User: The target is a DUF1491 domain-containing protein from Hyphomicrobiales, and the design is an 86-residue minibinder.

Target sequence: MTARITSALFVAQLTRRVFADGSFAAVERKGAEAAGAIFIVTRTRMGEVKLFSPAIQALAGDDGERRFMAEIIADDATLSLRWEREARFDPDFWVVEIETDAPERYLLIAED

Starting binder: SEDEDENGLYLPLKEGDLTIEFGDAKEKPLPKMLEYISRKVLQEGKVPEEKVRKAFAKLVKRFPDKKEEIEKALEEVLKELRKLQQ

A model of the two together, with the target as the first chain:
């Protein structure tokens, strides 16, 4: 029997995996614990920022796996505007930043 | 919640401010947490000093044996923040 884990548990497990690898993670915005949408910001050692948003197919999926789509983000000011837009539609989302050069190590990235 | 939980650090910035939590950071390096918070405060640039002091006070509560280190980092952040606001 397959059950989807809560957003809070996914975030806790993700940050634990990042910490276990010796890298850093932080929850910048706490969302709804059960089902808040999860946005992941990755930052490389050189400062490059990427945004991973919930994949459209994850909304329709029934396998319990959360998938993400890469978005190109120019800088932190663009991220702030992105969060303002999301909050207008649904303020219950999570923002998690992780320090990694290889986001695919931690995330299922969709090619959609 | 307005206050941090046992595993989180909450920087109470609202209306376009950030909220920071290190939910799984039981033994995580304090210097990294300080660096991260300082960077976020300075990137925002409009964070009231009271909120910065409140966040660092919660760090002292979480890491009481590191009080001097945390307070030193606080003074550095406030010094830089004041420059940005002049």
């Amino acid at each position: 029997m397959t059950a989807r884990i809560t957003s809070a548990l996914f975030v806790a497990q993700l940050t634990r995996r990042v910490f276990a690898d010796g890298s850093f993670a932080a929850v910048e915005r706490k969302g709804a614990e059960a089902a808040g949408a999860i946005f992941i910001v990755t930052r490389t050692r050189m400062g490059e920022v990427k945004l991973f948003s919930p994949a459209i197919q994850a909304l329709a999926g029934d396998d319990g796996e959360r998938r993400f789509m890469a978005e190109i983000i120019a800088d932190d000011a663009t991220l702030s505007l992105r969060w303002e837009r999301e909050a207008r539609f649904d303020p219950d989302f999570w923002v998690v930043e992780i320090e990694t050069d290889a986001p695919e190590r931690y995330l299922l990235i969709a090619e959609d | 919640s307005e206050d941090e939980d046992e595993n989180g650090l909450y920087l109470p910035l609202k209306e376009g401010d950030l909220t920071i939590e290190f939910g799984d950071a039981k033994e995580k390096p304090l210097p990294k947490m300080l660096e991260y918070i300082s960077r976020k405060v300075l990137q925002e640039g409009k964070v009231p000093e009271e909120k910065v002091r409140k966040a660092f006070a919660k760090l002292v509560k979480r890491f009481p044996d590191k009080k001097e280190e945390i307070e030193k980092a606080l003074e550095e952040v406030l010094k830089e923040l004041r420059k940005l606001q002049q």

Where is the site?

Model: It centres on the target strand running from Phe24 to Arg29, with Phe19, Arg43, Asp76, Glu97 and Glu99 nearby. The binder's second strand pairs with that strand, and its first helix lies across the adjoining side chains. All structures and binding outcomes here are computed, not measured.

User: Each trial mutates the template, meaning the best binder so far. Would tyrosine 36 to phenylalanine make binding worse or better?

Model: Far worse, in the prediction. Tyr36, on the binder's first helix, rests against target Phe24 and Ala26 and hydrogen-bonds to Glu28 and Glu97. Phenylalanine lacks the hydroxyl for those bonds, which may be why the variant has no reliable docked position.

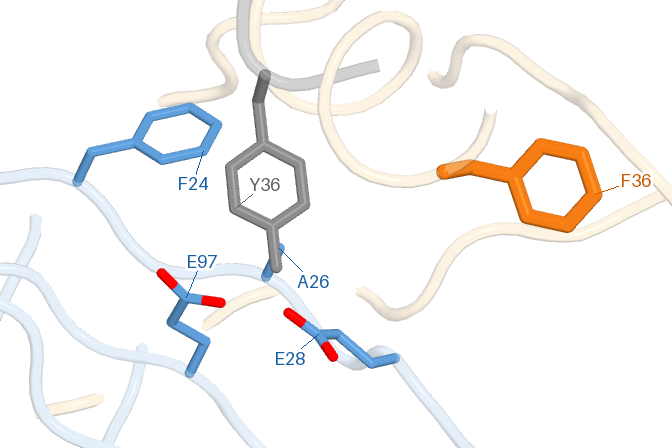
Tyrosine 36 (gray) to phenylalanine (orange), overlaid on the template's pose, with target Phe24, Ala26, Glu28 and Glu97 in blue. Dashes in these pictures mark polar contacts in a single prediction; the text counts only contacts that most of the models share.

User: Would isoleucine 20 to leucine disrupt binding?

Model: Yes, predicted binding is severely disrupted. Ile20, on the binder's second strand, only grazes target Ala26 and Val27, so contacts don't explain why the variant cannot be placed confidently. Perhaps isoleucine's beta branching steadies the strand.

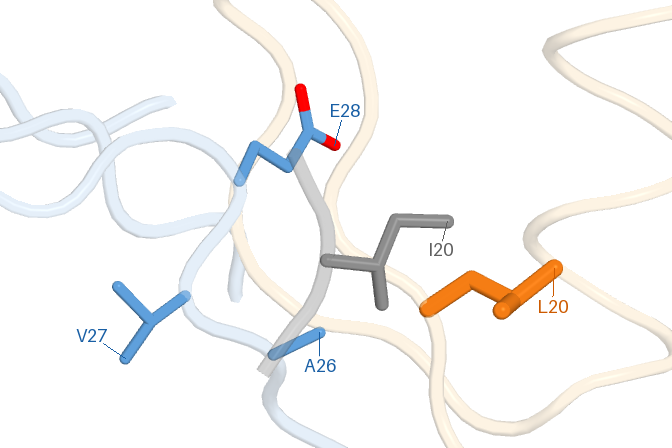
Isoleucine 20 to leucine, overlaid on the template's pose, beside target Ala26, Val27 and Glu28.

User: I only have budget for improvements. Does lysine 32 to isoleucine qualify?

Model: It doesn't; predicted binding drops sharply. Lys32, on the binder's first helix, lies against target Phe24 and forms a salt bridge with Glu99. Isoleucine offers hydrocarbon without the charge or reach, and no dependable pose emerges.

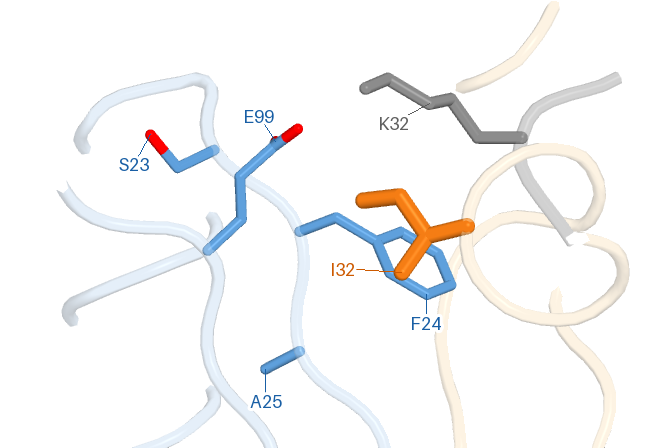
Lysine 32 to isoleucine, overlaid on the template's pose, near target Phe24 and Glu99.

User: What's the likely effect of glutamate 21 to aspartate?

Model: A predicted loss in binding. The binder's Glu21 pairs backbone to backbone with target Val27 and also leans on it. The variant's placement is uncertain; aspartate is shorter and less suited to strands, which could weaken both contacts.

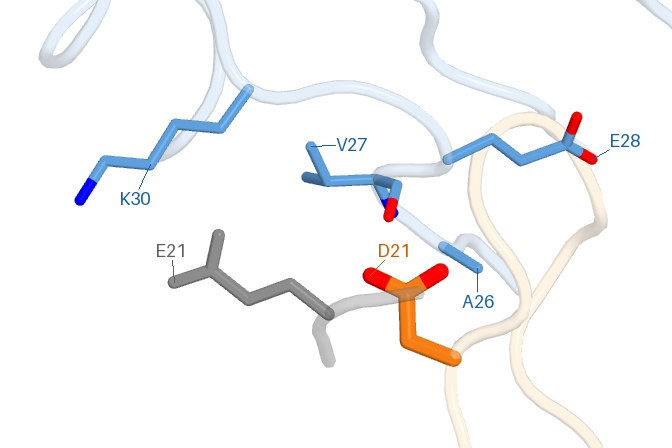
Glutamate 21 to aspartate, overlaid on the template's pose, near target Val27 and Lys30.

User: Does combining aspartate 24 to glutamate with tyrosine 36 to phenylalanine gain or lose affinity?

Model: It loses a great deal of predicted affinity, with no settled pose. The binder's Asp24 sits in a loop against target Arg16. Removing the tyrosine hydroxyl is already very costly alone, so the loop mutation's share is unclear.

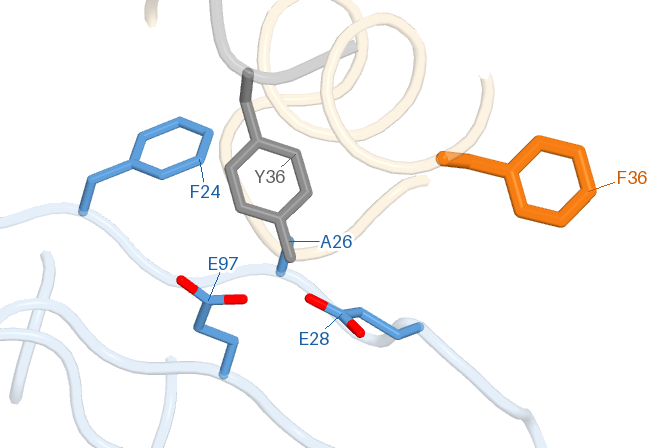
Tyrosine 36 to phenylalanine, overlaid on the template's pose, near target Glu28 and Glu97.

User: Hypothetically, would aspartate 24 to glutamate plus alanine 25 to valine be worse or better?

Model: Far worse, as modelled. In the template, these loop residues touch target Arg16 and Phe19 respectively. Larger side chains might crowd the loop, but the variant has no trustworthy pose, and neither mutation can be blamed separately.

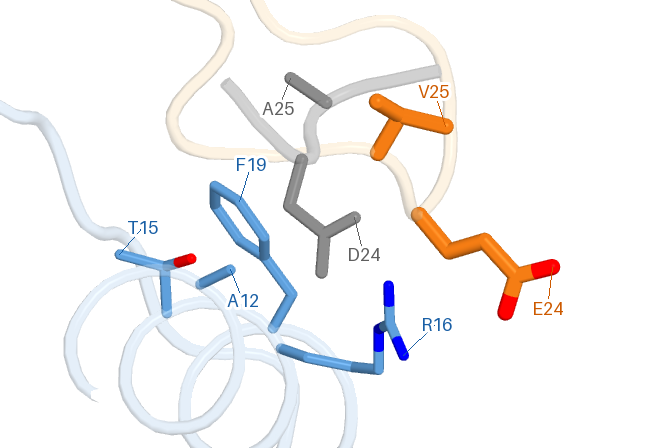
Aspartate 24 to glutamate and alanine 25 to valine, overlaid on the template's pose, near target Arg16 and Phe19.

User: Would lysine 32 to glutamate disrupt binding?

Model: Yes, predicted binding weakens, and the docking becomes uncertain. The mutation puts a negative charge where lysine pairs with target Glu99, plausibly turning attraction into repulsion.

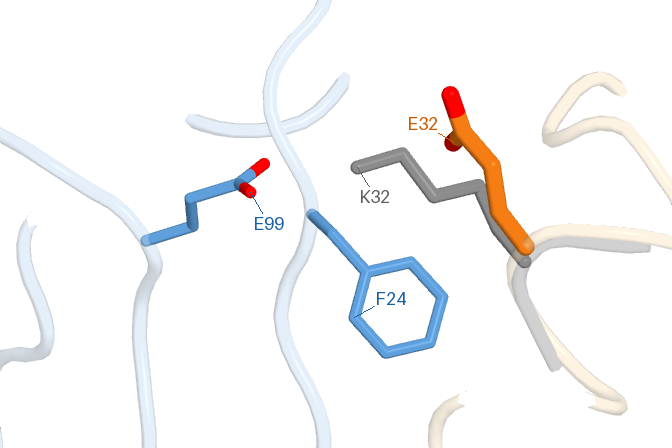
Lysine 32 to glutamate, overlaid on the template's pose, with target Phe24 and Glu99.

User: Does glycine 23 to proline earn a place in my budget?

Model: It does; predicted binding goes up. Gly23, in the loop after the binder's second strand, has no consistent target contact, while proline brushes target Thr15, Phe19 and Val27. Such light contact suggests the benefit comes from stiffening the loop. Although binder Tyr36 stops packing against target Glu28, this variant becomes the template.

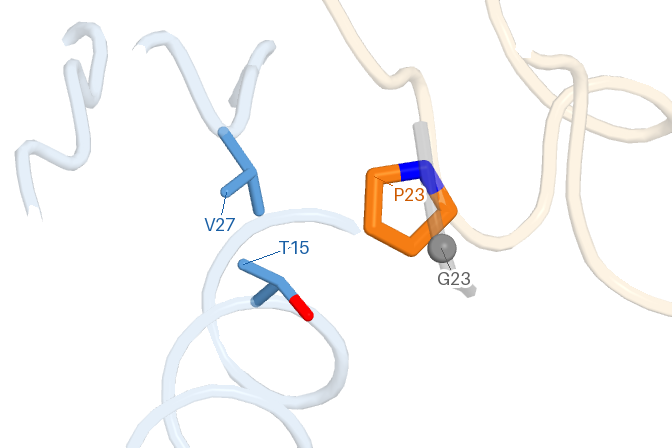
Glycine 23 to proline, with target Thr15 and Val27.

User: What should I expect from tyrosine 36 to valine?

Model: A loss in predicted binding. The template's Tyr36 covers target Phe24, Ala26 and Glu97 and hydrogen-bonds to Glu28. Valine is probably too short to span that surface, and the variant lacks a convincing pose.

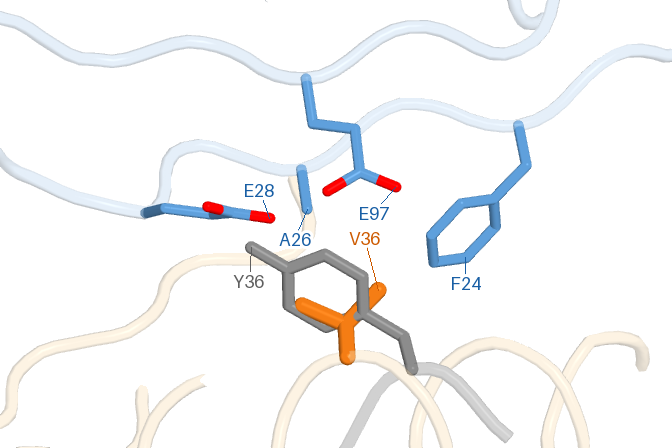
Tyrosine 36 to valine, with target Phe24, Ala26, Glu28 and Glu97.

User: Does tyrosine 36 to isoleucine gain or lose affinity against the template?

Model: It loses predicted affinity, again with uncertain placement. Isoleucine is a little larger than valine, but supplies neither a ring to lay against target Phe24 nor a hydroxyl for target Glu28.

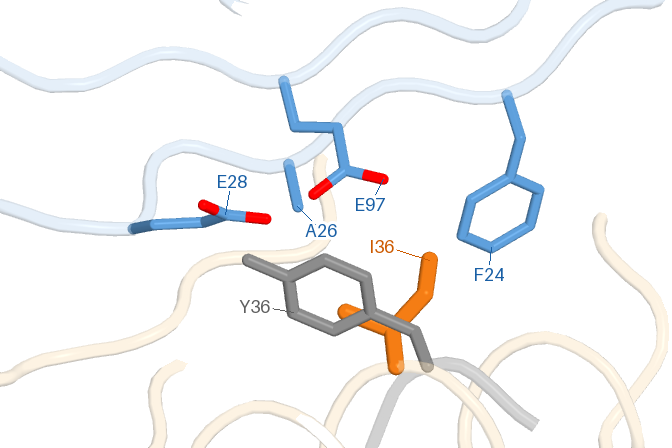
Tyrosine 36 to isoleucine, with target Phe24, Ala26, Glu28 and Glu97.

User: Would glutamate 21 to tryptophan make binding worse or better?

Model: Far better, in the prediction. Tryptophan keeps the backbone bond to target Val27 and packs against Val27, Lys30 and Trp94. Binder Gly16 gains a hydrogen bond to target Arg29, and binder Thr19 bonds to the backbones of target Glu28 and Lys30, though binder Tyr36 loses its bond to Glu28. The broad ring may seat the whole strand more snugly. Trp21 joins Pro23 in the template.

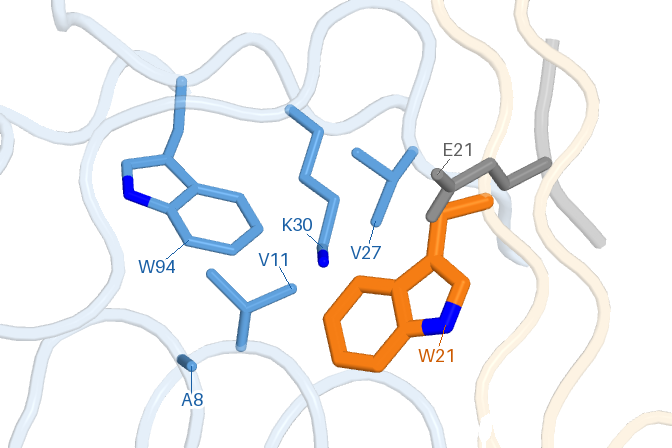
Glutamate 21 to tryptophan, with target Val27, Lys30 and Trp94.

User: Would isoleucine 20 to tyrosine disrupt binding?

Model: Yes, predicted binding falls steeply. Tyrosine presses on target Glu28, which isoleucine only skims. Despite new contacts from binder Tyr10 and Pro23, the hydrogen bonds from Gly16 and Thr19 to the target disappear. As with leucine, losing beta branching may unsettle the strand.

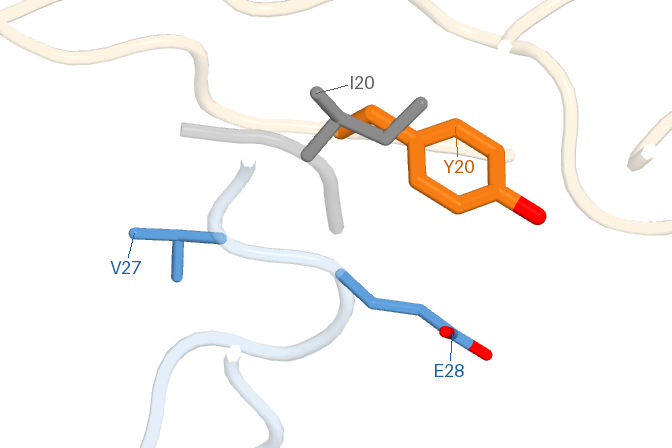
Isoleucine 20 to tyrosine, with target Val27 and Glu28.

User: Does threonine 19 to asparagine qualify as an improvement?

Model: It doesn't; computed binding goes down. Asparagine preserves the strand's backbone pairing with target Glu28 but drops threonine's hydrogen bond to the target Lys30 backbone. That loss apparently outweighs new packing of binder Leu18 against Glu28.

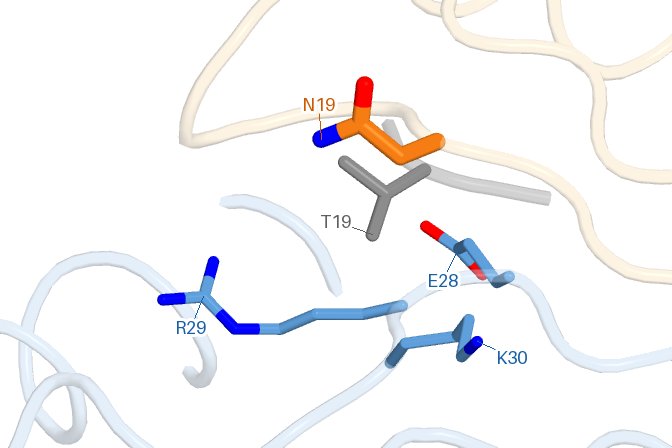
Threonine 19 to asparagine, with target Glu28, Arg29 and Lys30.

User: What's the likely effect of threonine 19 to serine with aspartate 24 to glutamate?

Model: A modelled loss in binding. Serine gives up threonine's bonds to target Glu28 and Lys30, and glutamate hardly meets target Arg16, with which the template's Asp24 forms a salt bridge. Binder Trp21 and Lys28 also come away from target Trp94 and Phe19 respectively. Either mutation could be responsible.

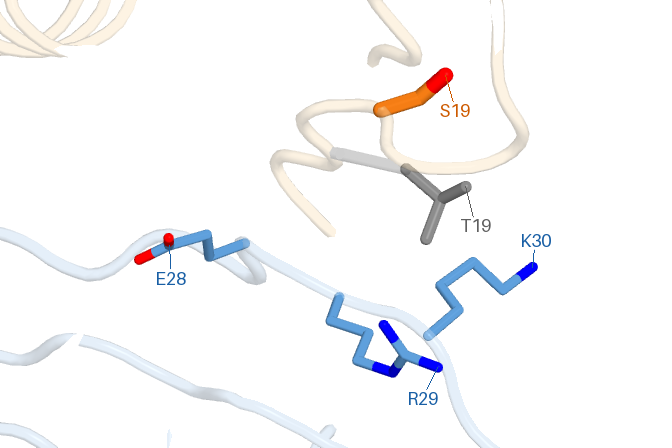
Threonine 19 to serine, with target Glu28, Arg29 and Lys30.

User: Explain whether aspartate 24 to lysine with lysine 32 to arginine gains or loses affinity.

Model: It loses predicted affinity. Binder Lys24 forfeits the salt bridge to target Arg16. Binder Arg32 retains target Phe24 and Glu99 as partners but approaches the positive Arg45. Hydrogen bonds from binder Gly16 and Thr19 vanish too. Both mutations could be electrostatically unfavorable, but their effects aren't separated.

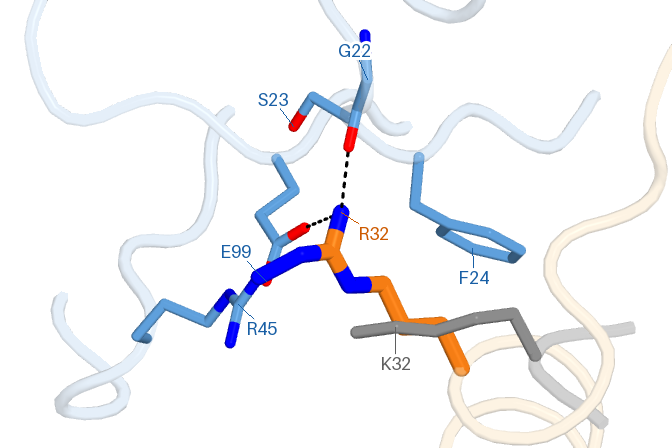
Lysine 32 to arginine, with target Phe24, Arg45 and Glu99.

User: Hypothetically, would threonine 19 to asparagine plus proline 29 to tyrosine be worse or better?

Model: Better, as predicted. On the binder's first helix, Pro29 touches target Phe19, whereas tyrosine reaches both Phe19 and Phe24. Binder Pro23 settles onto target Thr15 and Phe19, while binder Trp21 leaves target Lys30 and Trp94. Asn19 again lacks the Lys30 bond and does worse alone on this template, so the gain points to Tyr29, probably through aromatic packing. Both mutations enter the template.

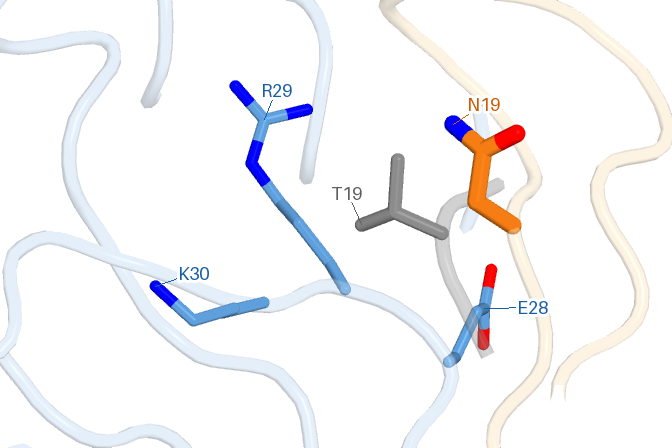
Threonine 19 to asparagine, with target Glu28, Arg29 and Lys30.

User: Would glycine 16 to glutamine with tyrosine 36 to asparagine disrupt binding?

Model: Yes, predicted binding suffers badly, leaving no reliable pose. The binder's Gly16 bonds to target Arg29 through a loop backbone that may need glycine's flexibility. Asparagine removes the ring lying on target Ala26 and Glu97. The damage can't be apportioned between them.

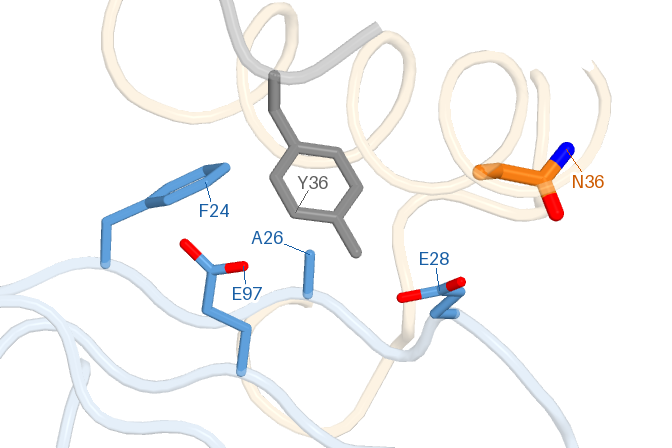
Tyrosine 36 to asparagine, overlaid on the template's pose, near target Ala26 and Glu97.

User: Is lysine 32 to tyrosine worth my budget?

Model: It isn't; expected binding goes down. Tyrosine still rests on target Phe24, and binder Trp21 regains target Lys30, but the salt bridge to target Glu99 is gone. Packing alone seems insufficient here.

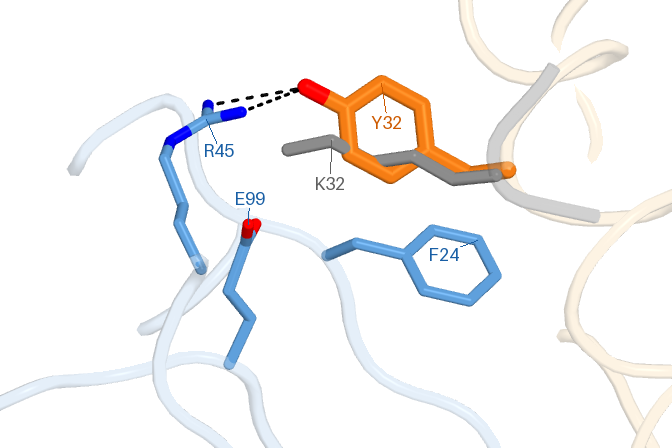
Lysine 32 to tyrosine, with target Phe24, Arg45 and Glu99.

User: What's the likely effect of phenylalanine 22 to serine?

Model: A large predicted loss. Phe22, on the binder's second strand, nestles against target Phe24 and Ala26, while serine makes only glancing contacts. Binder Gly16, Leu18 and Asn19 also lose their hold on target Arg29 and Glu28, suggesting that the ring anchors the strand pairing.

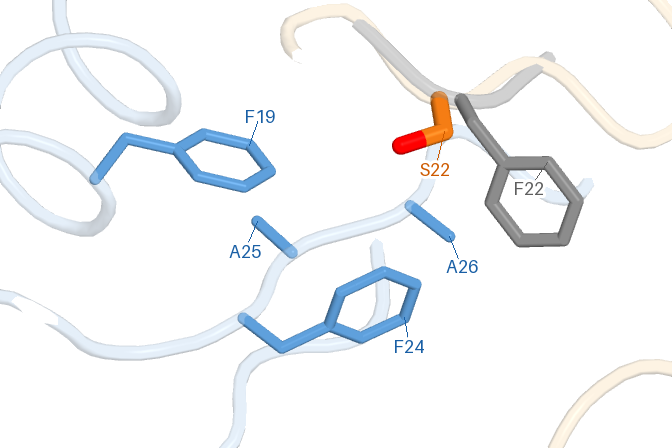
Phenylalanine 22 to serine, with target Phe19, Phe24, Ala25 and Ala26.

User: Which design is best overall?

Model: The template carrying Asn19, Trp21, Pro23 and Tyr29. It ranks far above the start in predicted binding, with a confidently modelled interface.

Its sequence: SEDEDENGLYLPLKEGDLNIWFPDAKEKYLPKMLEYISRKVLQEGKVPEEKVRKAFAKLVKRFPDKKEEIEKALEEVLKELRKLQQ

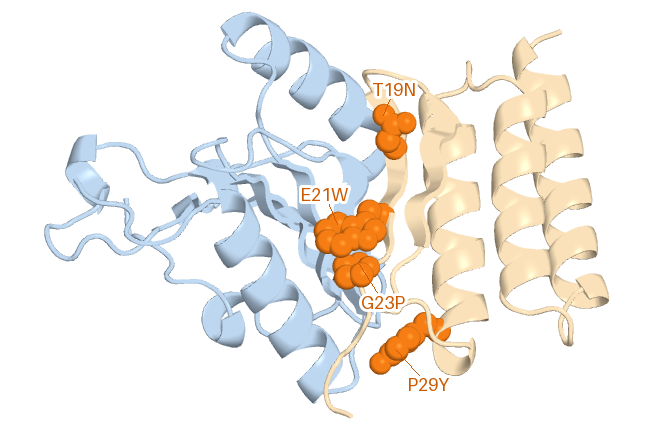
The whole final complex, with the target pale blue, the binder pale orange and side chains differing from the start as orange spheres.

User: What does this target want from a binder?

Model: The predictions favor a binder strand paired with the backbone of target Val27 and Glu28. Along it, they prefer beta-branched Ile20, a broad tryptophan at 21 against target Val27, and aromatic Phe22 against target Phe24 and Ala26, followed by a rigid proline at 23. At binder position 19, threonine beats asparagine in the direct comparison, even though the best design carries asparagine.

On the binder's helix, they favor Tyr29 across target Phe19 and Phe24, and Lys32, which combines packing on Phe24 with a salt bridge to target Glu99. Binder position 36 does best with tyrosine, whose ring and hydroxyl suit a nonpolar patch bordered by target Glu28 and Glu97.

They disfavor replacing the binder's Ile20 or Tyr36, shrinking residues 21 or 22, and removing the positive charge at 32. Variants that replace Asp24 also fare worse, though always alongside another mutation. Even conservative swaps can be costly at this site.